Interviewer: The target is a BTB domain-containing protein from Anaeramoeba ignava, with this sequence: MKRIYLNENENENEKDFIIERKEKQYKFPKLILIMRSELYRGMFLSVTEDKSNKVTDYSELSDKSFQIIEYWIYSNQIKDDIQITKRMIKSIKRGIDYFQLNQTNPNLSDLLIKKLNNQNYQEFQIKLQNQNQN

The starting minibinder is: MELTDEEKFDKILKILKKYYNKGIITFSALVDLFGFVLKMYFGPDKEKLKEIENEEELKAFVKEALKKYREENQ

Backbone model:
């Protein structure tokens, strides 16, 4: 499995759109946003802001939940080195609906459930190990 | 001059391949994004896209999908 390394120095010219959240800027290629999100696809096909390359995101997602979606947009994956909770999955599912993210196979919701189950399995194995040491 | 639908698809696919070659997207994302473009216009079998493991298989899949599209729209 190839790791994703976002080479910000070489890739900045390809990332021609800015999503602004709480004074942070997230840069994306417009084409990828159009293909992943019906919300942004509708915005880019509208004639109301013809030359705009920036939008403010008013979703109520936390930055951590948004960053999970951002990574998935580029990769179809959840980062191996993060921890998620059931509450975060519910938040991200609302984000899937808000951004109207296109389904993949496996889709983002399925990946989140698998990630949580793997975390729970690892915790269970540690608990069993500790019980056997009693 | 306006581009045909086929010419638009070809341009989109070339841009997505460029993003993959530059490391912006993963191969898994490339396959899904190609599938989305083709499904919008051709209805490709998404499970077969999941079985694609390299660029040669992807090119063959796209070629067959374009051939089917042309036959259905003559």
């Amino acid at each position: 499995m190839k790791r994703i390394y976002l080479n910000e120095n070489e890739n900045e010219n390809e990332k021609d759109f800015i999503i602004e959240r709480k004074e942070k800027q997230y840069k994306f290629p417009k084409l990828i946003l159009i293909m992943r999100s019906e919300l942004y696809r509708g915005m880019f096909l509208s004639v109301t802001e013809d030359k705009s390359n920036k939008v403010t995101d008013y979703s109520e997602l936390s930055d951590k939940s948004f960053q999970i979606i951002e990574y998935w947009i580029y990769s179809n994956q959840i980062k191996d080195d993060i921890q998620i909770t059931k509450r975060m999955i519910k938040s991200i599912k609302r984000g899937i609906d808000y951004f109207q993210l296109n389904q993949t196979n496996p889709n983002l919701s399925d990946l989140l459930i698998k990630k949580l189950n793997n975390q729970n399995y690892q915790e269970f194995q540690i608990k069993l190990q500790n019980q056997n040491q009693n | 001059m306006e581009l045909t639908d086929e010419e638009k698809f070809d341009k989109i696919l070339k841009i997505l391949k460029k993003y993959y070659n530059k490391g912006i997207i993963t191969f898994s994302a490339l396959v899904d994004l190609f599938g989305f473009v083709l499904k919008m216009y051709f209805g490709p079998d998404k499970e077969k896209l999941k079985e694609i493991e390299n660029e040669e298989e992807l090119k063959a899949f796209v070629k067959e999908a374009l051939k089917k599209y042309r036959e259905e729209n003559q």

Designer: All structures and outcomes here are computed, not measured, with each effect inferred by comparing predicted interfaces.

Interviewer: The first candidate is Ile24Gln/Lys50Ser, in a binder loop and helix 3. The starting design has no reliable placement, so neither residue has known contacts. Does it outperform the start at binding?

Designer: No, it is predicted to underperform. It cannot be placed reliably either, so contacts offer no explanation. The start remains the parent sequence.

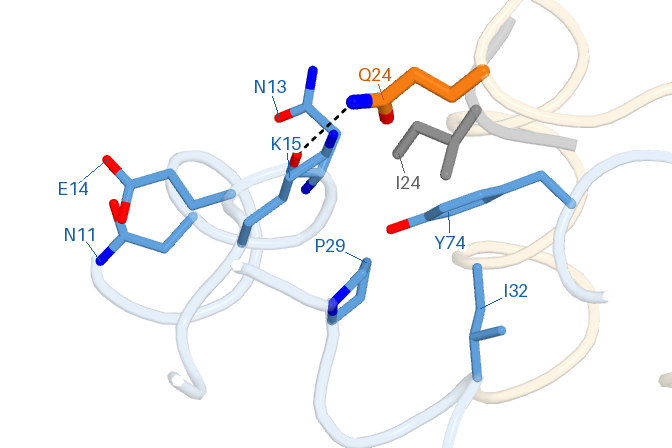
Ile24Gln near target Asn11, Glu14, Pro29, Ile32 and Tyr74, with the old side chain gray, the new one orange and target residues blue. Throughout, dashed lines are the polar contacts of just the one model drawn; the text counts only contacts that most of the models share.

Interviewer: Could Ile24Asn alone, at that same loop position, give a tighter hold?

Designer: No, the predicted hold is looser, and the placement stays uncertain. Both polar replacements fare worse, which hints that this position prefers a hydrophobic side chain.

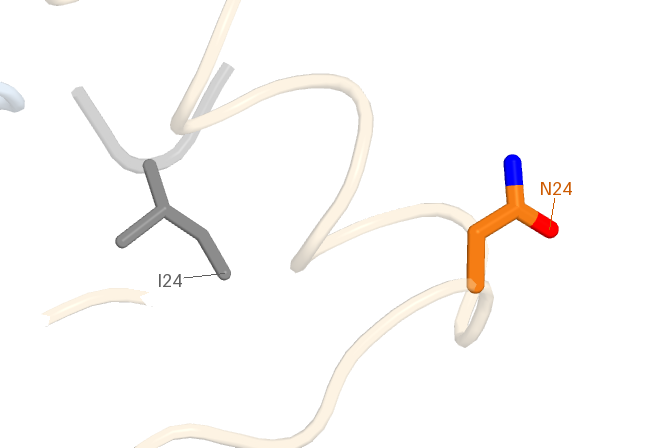
Ile24Asn, with the old binder laid onto the new pose and no target residue close enough to draw.

Interviewer: Asp32Ser changes a helix 2 residue, again with no known contacts. Which binds more strongly, candidate or parent?

Designer: The candidate appears stronger in the prediction and becomes the parent sequence. A definite pose emerges, with binder Ser32 hydrogen-bonding to target Asn76 and resting against Thr104. A small, neutral hydroxyl probably fits this polar patch more easily than a carboxylate, which is costly to bury.

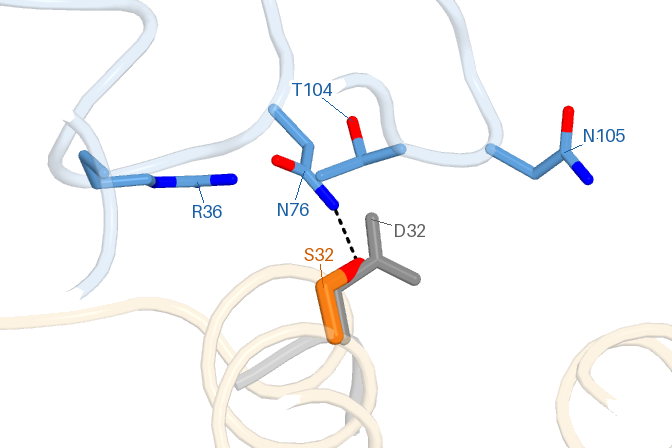
Asp32Ser with target Arg36, Asn76, Thr104 and Asn105.

Interviewer: Next is Tyr19Trp/Val37Leu. Binder Tyr19, in helix 1, lies against target Glu14, Pro29, Leu31 and Ile32, while Val37, in helix 2, meets target Met35. Stronger or weaker?

Designer: Much weaker, the model suggests, and the pose is no longer dependable. Both changes add bulk and could crowd the interface, but I cannot separate them.

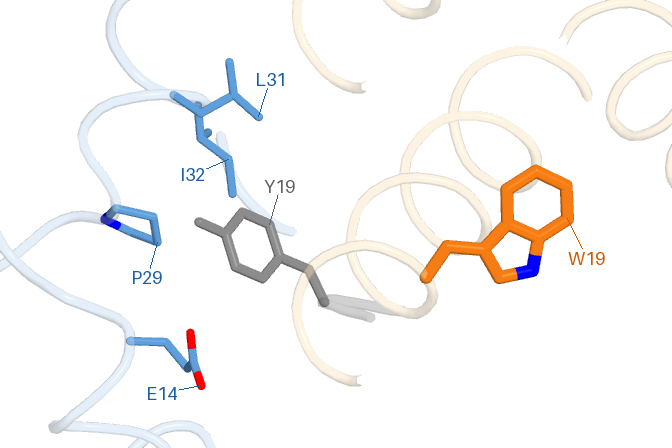
Tyr19Trp laid onto the earlier pose, with target Glu14, Pro29, Leu31 and Ile32.

Interviewer: In Ile12Tyr/Met40Leu, binder Ile12 in helix 1 contacts target Leu31, and Met40 in helix 2 grazes target Arg41. Is binding better, or not?

Designer: It's predicted to be worse, without a trustworthy placement. Tyrosine may be too large beside target Leu31, though either change could be responsible.

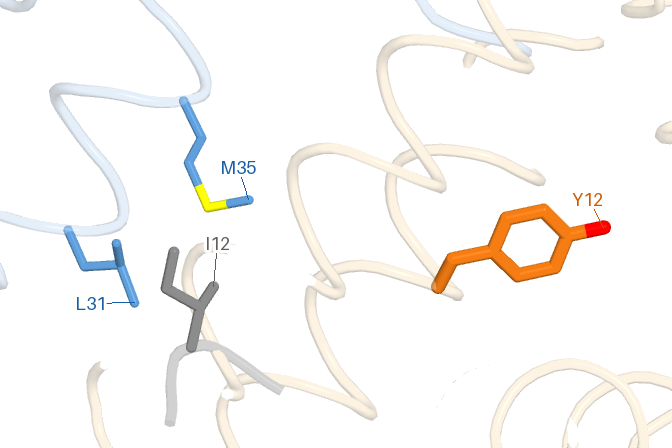
Ile12Tyr laid onto the earlier pose, with target Leu31 and Met35.

Interviewer: Consider Leu33Phe/Glu55Asp. Binder Leu33, in helix 2, sits against target Met35 and Arg36, and Glu55, in helix 4, has no consistent partner. Does this outperform the parent?

Designer: Yes, by a large predicted margin, and both changes carry forward. Binder Phe33 keeps those contacts and also reaches target Ile32, while Asp55 brushes target Asn105. The ring plausibly covers the target helix's nonpolar surface more fully, although neither change is tested alone.

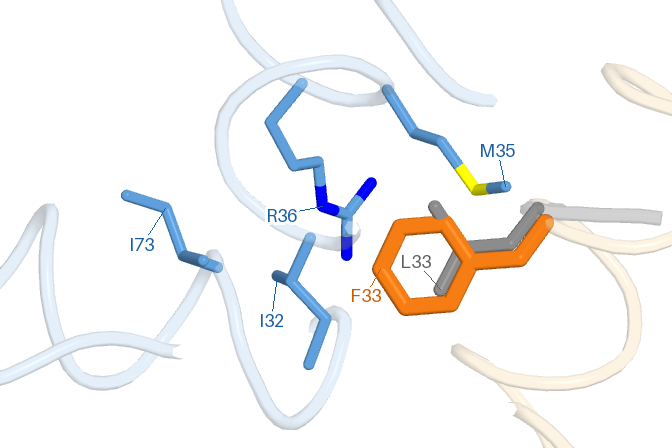
Leu33Phe with target Ile32, Met35, Arg36 and Ile73.

Interviewer: Leu16Ala/Asp55Ser alters binder Leu16, which lies against target Leu31 and Met35 from helix 1, and the Asp55 that brushes target Asn105. Could it tighten the hold?

Designer: No, the modelled hold is far looser, and the pose becomes uncertain. Alanine may leave a gap in the hydrophobic contact, but the serine could contribute too.

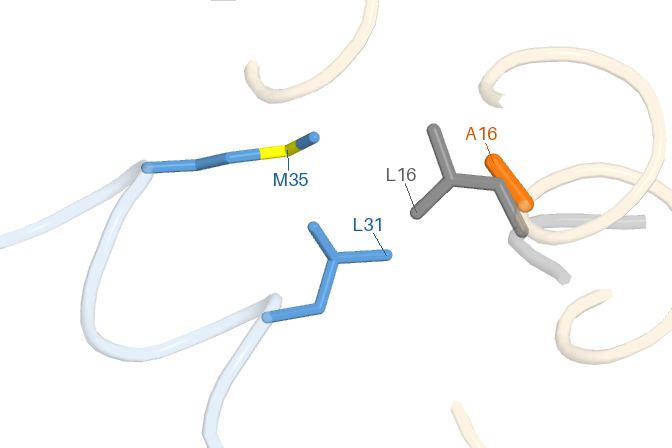
Leu16Ala laid onto the earlier pose, with target Leu31 and Met35.

Interviewer: Leu16Thr changes that same leucine alone. How does it rank against the parent?

Designer: The parent is predicted to bind much more strongly. Binder Thr16 loses target Met35 and only skims Leu31, and a new contact between binder Phe36 and target Asn102 doesn't compensate. Together with the alanine result, this suggests the position needs leucine's nonpolar reach.

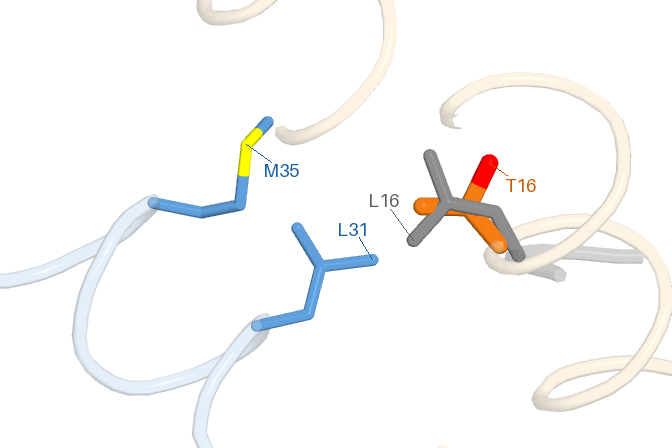
Leu16Thr with target Leu31 and Met35.

Interviewer: Phe33Tyr adds a hydroxyl to the binder ring lying against target Ile32, Met35 and Arg36. Stronger or weaker?

Designer: Weaker, by prediction. Tyrosine keeps those contacts and hydrogen-bonds to target Arg36 and the backbone of Ile73. The pose shifts, and binder Phe36 meets target Asn102. Accommodating the hydroxyl may cost more than its bonds repay, but the contacts alone don't explain the decline.

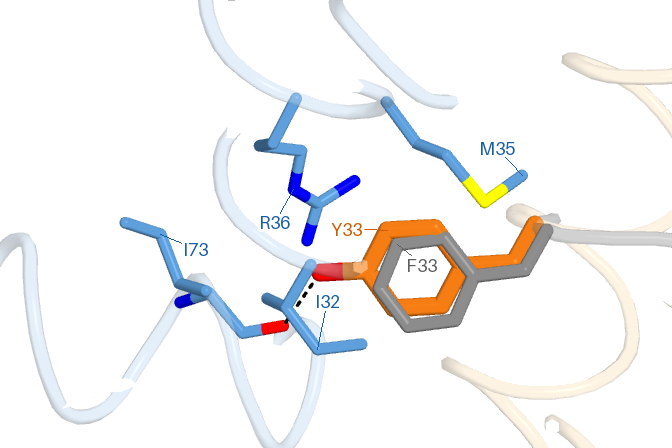
Phe33Tyr with target Ile32, Met35, Arg36 and Ile73.

Interviewer: Now Tyr19Lys/Ser28Asp. Binder Tyr19 covers target Glu14, Pro29, Leu31 and Ile32. Binder Ser28, in helix 2, hydrogen-bonds to target Asn76 through both backbone and side chain. Is binding better?

Designer: No, it's predicted to be far worse. Binder Lys19 retains only target Pro29 and Ile32, and Asp28 keeps only the backbone bond. The pose moves, separating binder Ile12 from target Leu31, binder Ile24 from target Asn11, and binder Lys18 from its salt bridge with target Glu14. Lysine probably substitutes poorly for a broad ring, though the two changes are confounded.

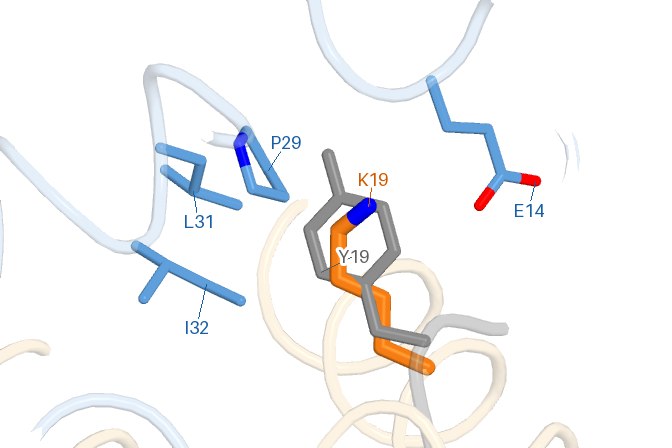
Tyr19Lys with target Glu14, Pro29, Leu31 and Ile32.

Interviewer: Tyr19Trp/Met40Leu changes that same tyrosine, plus binder Met40, which now rests against target Arg41. Does it outperform the parent?

Designer: Yes, in the prediction it does, and it becomes the parent sequence. Binder Trp19 covers target Pro29, Leu31 and Ile32 and hydrogen-bonds to the backbone of Glu12. In a shifted pose, binder Leu40 meets target Lys2, Arg3 and Ile4. Binder Lys11 and Ile12 reach target Leu6 and Ile4 respectively, and binder Asp5 forms a salt bridge with target Arg3. Binder Leu16 loses target Leu31, and binder Lys18 and Lys22 lose their salt bridges to target Glu14.

Engaging the target's N-terminal segment may outweigh those losses. Both changes appeared earlier in losing candidates, with different partners and an older parent, so a losing pair doesn't rule out each member.

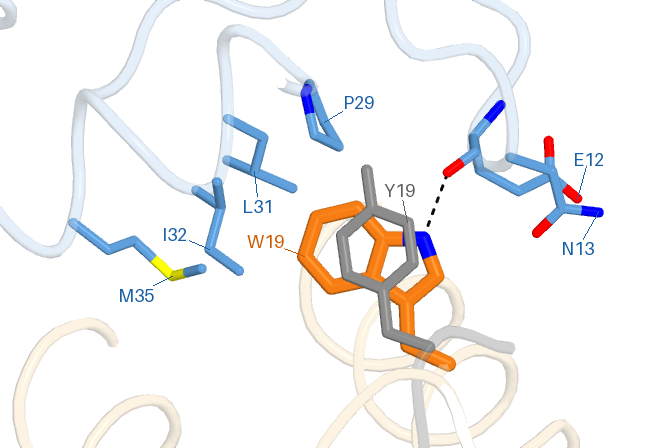
Tyr19Trp, with the old binder laid onto the new pose, near target Glu12, Pro29, Leu31 and Ile32.

Interviewer: In Ile12Tyr/Glu47Asp, binder Ile12 touches target Ile4, Leu6 and Leu31, while Glu47, in helix 3, has no lasting contact. Could the hold be tighter?

Designer: No, it is expected to be looser. Neither new residue engages the target steadily. The pose shifts, binder Phe36 trades target Ile4 for Arg41, and binder Asp5 and Lys11 lose their partners. Both candidates with Tyr12 decline, suggesting that this hydrophobic cluster prefers a compact aliphatic residue.

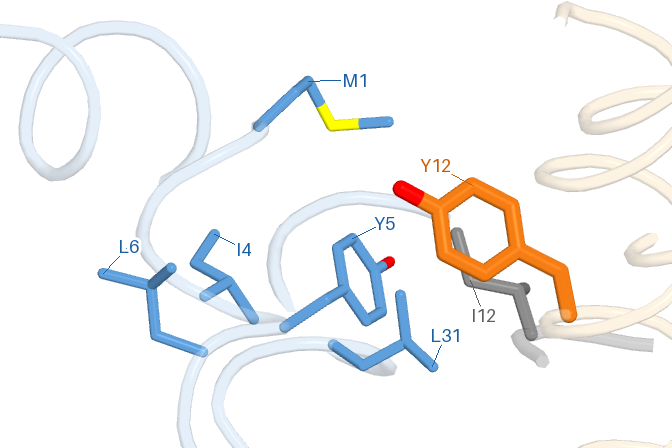
Ile12Tyr with target Ile4, Leu6 and Leu31.

Interviewer: Take Ile15Met/Phe33Met. Binder Ile15, in helix 1, contacts target Glu12 and Leu31, and Phe33 contacts target Ile32, Met35 and Arg36. Which ranks higher?

Designer: The parent, with much stronger predicted binding. Binder Met33 keeps the same neighbors, but Met15 loses target Glu12. Binder Asp5 and Leu40 let go of target Arg3, and binder Phe36 again trades target Ile4 for Arg41. Flexible methionines may define the surface less well than a branched chain and a rigid ring.

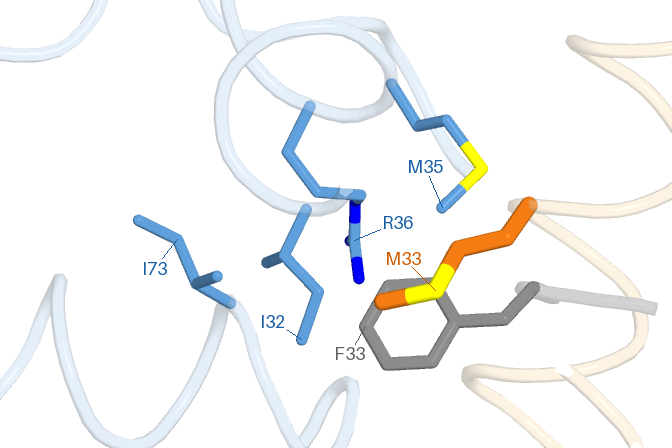
Phe33Met with target Ile32, Met35, Arg36 and Ile73.

Interviewer: Ile25Arg replaces a binder loop residue that leans on target Tyr74. Stronger or weaker?

Designer: Far weaker, according to the model, with no convincing placement. Isoleucine likely supplies a snug nonpolar contact with that ring, which a long, charged arginine doesn't reproduce.

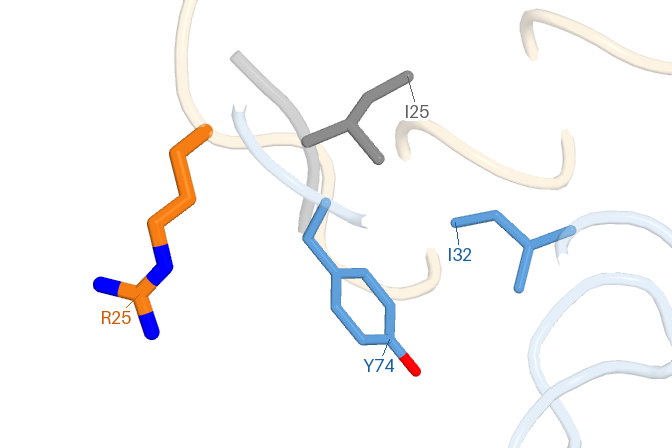
Ile25Arg laid onto the earlier pose, with target Ile32 and Tyr74.

Interviewer: For Lys11Phe/Phe36Tyr, binder Lys11 in helix 1 touches target Leu6, and binder Phe36 in helix 2 touches target Ile4 and Met35. Is binding better, or not?

Designer: It's much worse in the prediction, and the pose becomes unreliable. A hydroxyl may be unwelcome among those nonpolar neighbors, or the new ring at binder position 11 may crowd the target.

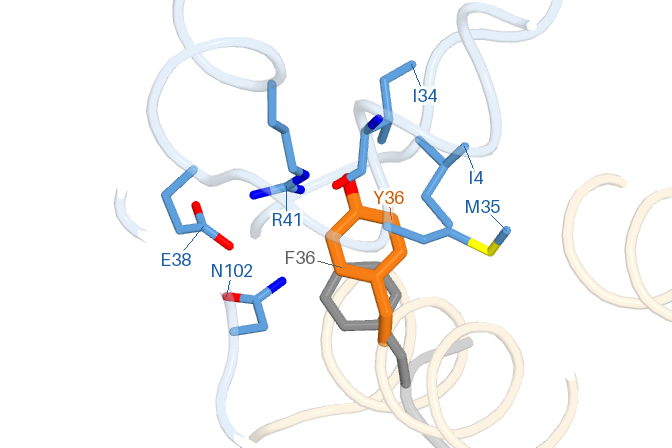
Phe36Tyr laid onto the earlier pose, with target Ile4, Met35, Glu38 and Arg41.

Interviewer: Ser28Asp/Pro44Ala changes the binder serine bonded to target Asn76 and a loop proline with no regular contact. Does it outperform the parent?

Designer: No, they are predicted to perform alike, so the parent stays. Binder Asp28 keeps the backbone bond and rests against target Asn76, while Ala44 remains uninvolved. Binder Ser32 switches its hydrogen bond from target Asn76 to Arg36, and binder Phe36 loses target Ile4. The serine hydroxyl at position 28 seems dispensable, which points toward Lys19 as the earlier problem.

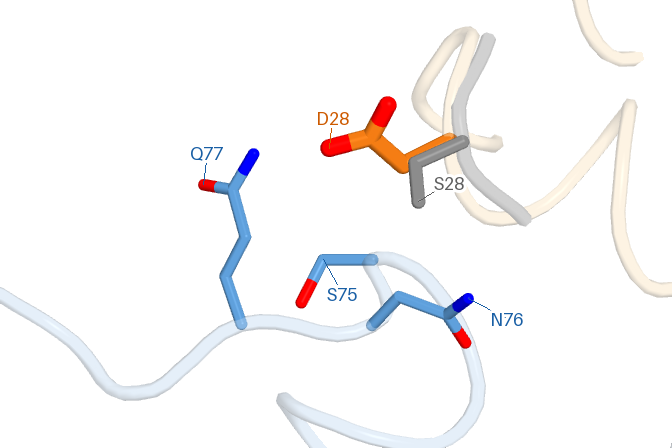
Ser28Asp with target Ser75, Asn76 and Gln77.

Interviewer: Then Thr26Tyr/Phe33Trp. Binder Thr26, in a loop, makes a backbone-to-backbone hydrogen bond with target Tyr74, and both touches Ser75 and bonds to its backbone. Binder Phe33 still lies against target Ile32, Met35 and Arg36. Could this hold tighter?

Designer: No, the predicted hold is far looser, and no pose is dependable. Both changes enlarge residues already close to the target, so either might disrupt the fit.

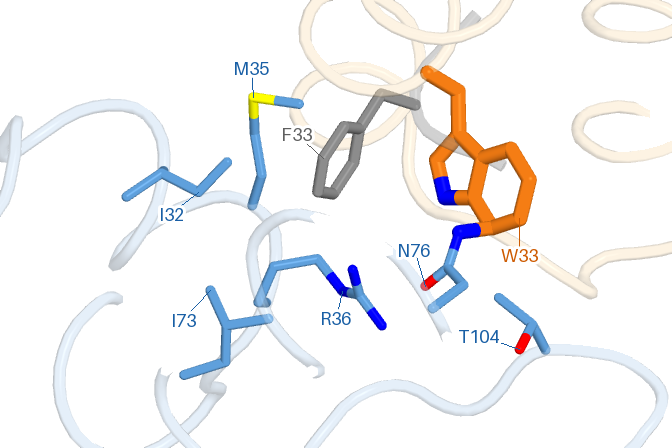
Phe33Trp with target Ile32, Met35, Arg36, Ile73 and Asn76.

Interviewer: Lys17Leu/Ser28Asp pairs a helix 1 lysine that has no steady target contact with the binder serine bonded to target Asn76. Which binds more strongly, candidate or parent?

Designer: The candidate is predicted to be stronger, and both changes are kept. Binder Leu17 has no steady partner, Asp28 keeps only the backbone bond, and binder Asp5, Lys11 and Phe36 lose target Arg3, Leu6 and Ile4 respectively. The contacts don't explain the gain. Leucine might stabilize the binder's own fold, but that is conjecture.

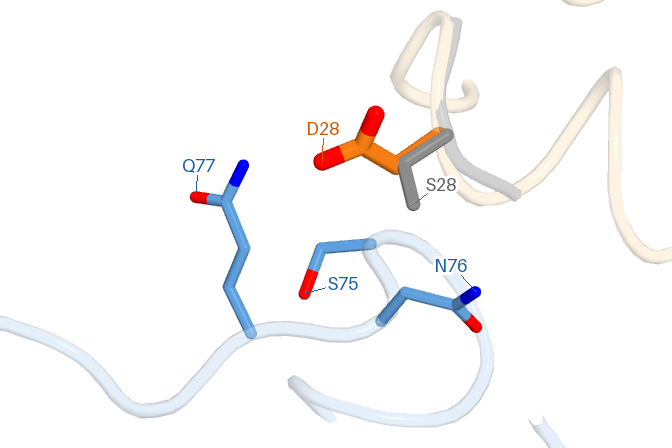
Ser28Asp with target Ser75, Asn76 and Gln77.

Interviewer: Which design is best overall?

Designer: That last candidate, carrying Lys17Leu/Tyr19Trp/Ser28Asp/Asp32Ser/Leu33Phe/Met40Leu/Glu55Asp. It is predicted to bind far better than the start, with a confidently modelled interface. Its sequence is: MELTDEEKFDKILKILLKWYNKGIITFDALVSFFGFVLKLYFGPDKEKLKEIENDEELKAFVKEALKKYREENQ

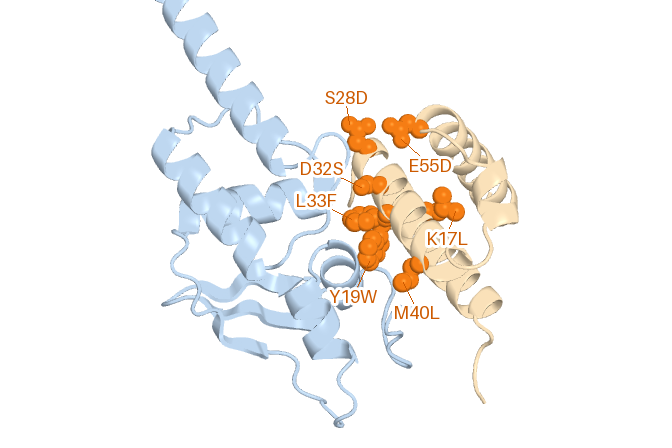
The final complex, with the target pale blue, the binder pale orange and side chains that differ from the start as orange spheres.

Interviewer: What does this target want from a binder?

Designer: The predictions favor close nonpolar coverage of target Leu31, Ile32 and Met35. On the binder, that means aliphatic Ile12, Ile15 and Leu16, a broad ring at 19, and phenylalanines at 33 and 36. Binder Ile12 and Leu40 extend that coverage to target Ile4.

Nearby, they favor binder Ile24 and Ile25 against target Tyr74, Thr26 bonding to the backbone of target Tyr74 and Ser75, and a backbone bond from binder position 28 to target Asn76. Small, neutral serine is preferred to aspartate at binder position 32. At the edges, binder Lys18 pairs with target Glu12 and binder Asp55 hydrogen-bonds to target Asn105, though neither is tested alone.

The clearest things to avoid in the binder are a short polar residue at 16, arginine at 25 and an added hydroxyl at 33. Polar residues at 24, tyrosine at 12 and lysine at 19 also look unfavorable, on less direct evidence. Overall, the predictions favor a well-fitted hydrophobic surface over extra hydrogen bonds.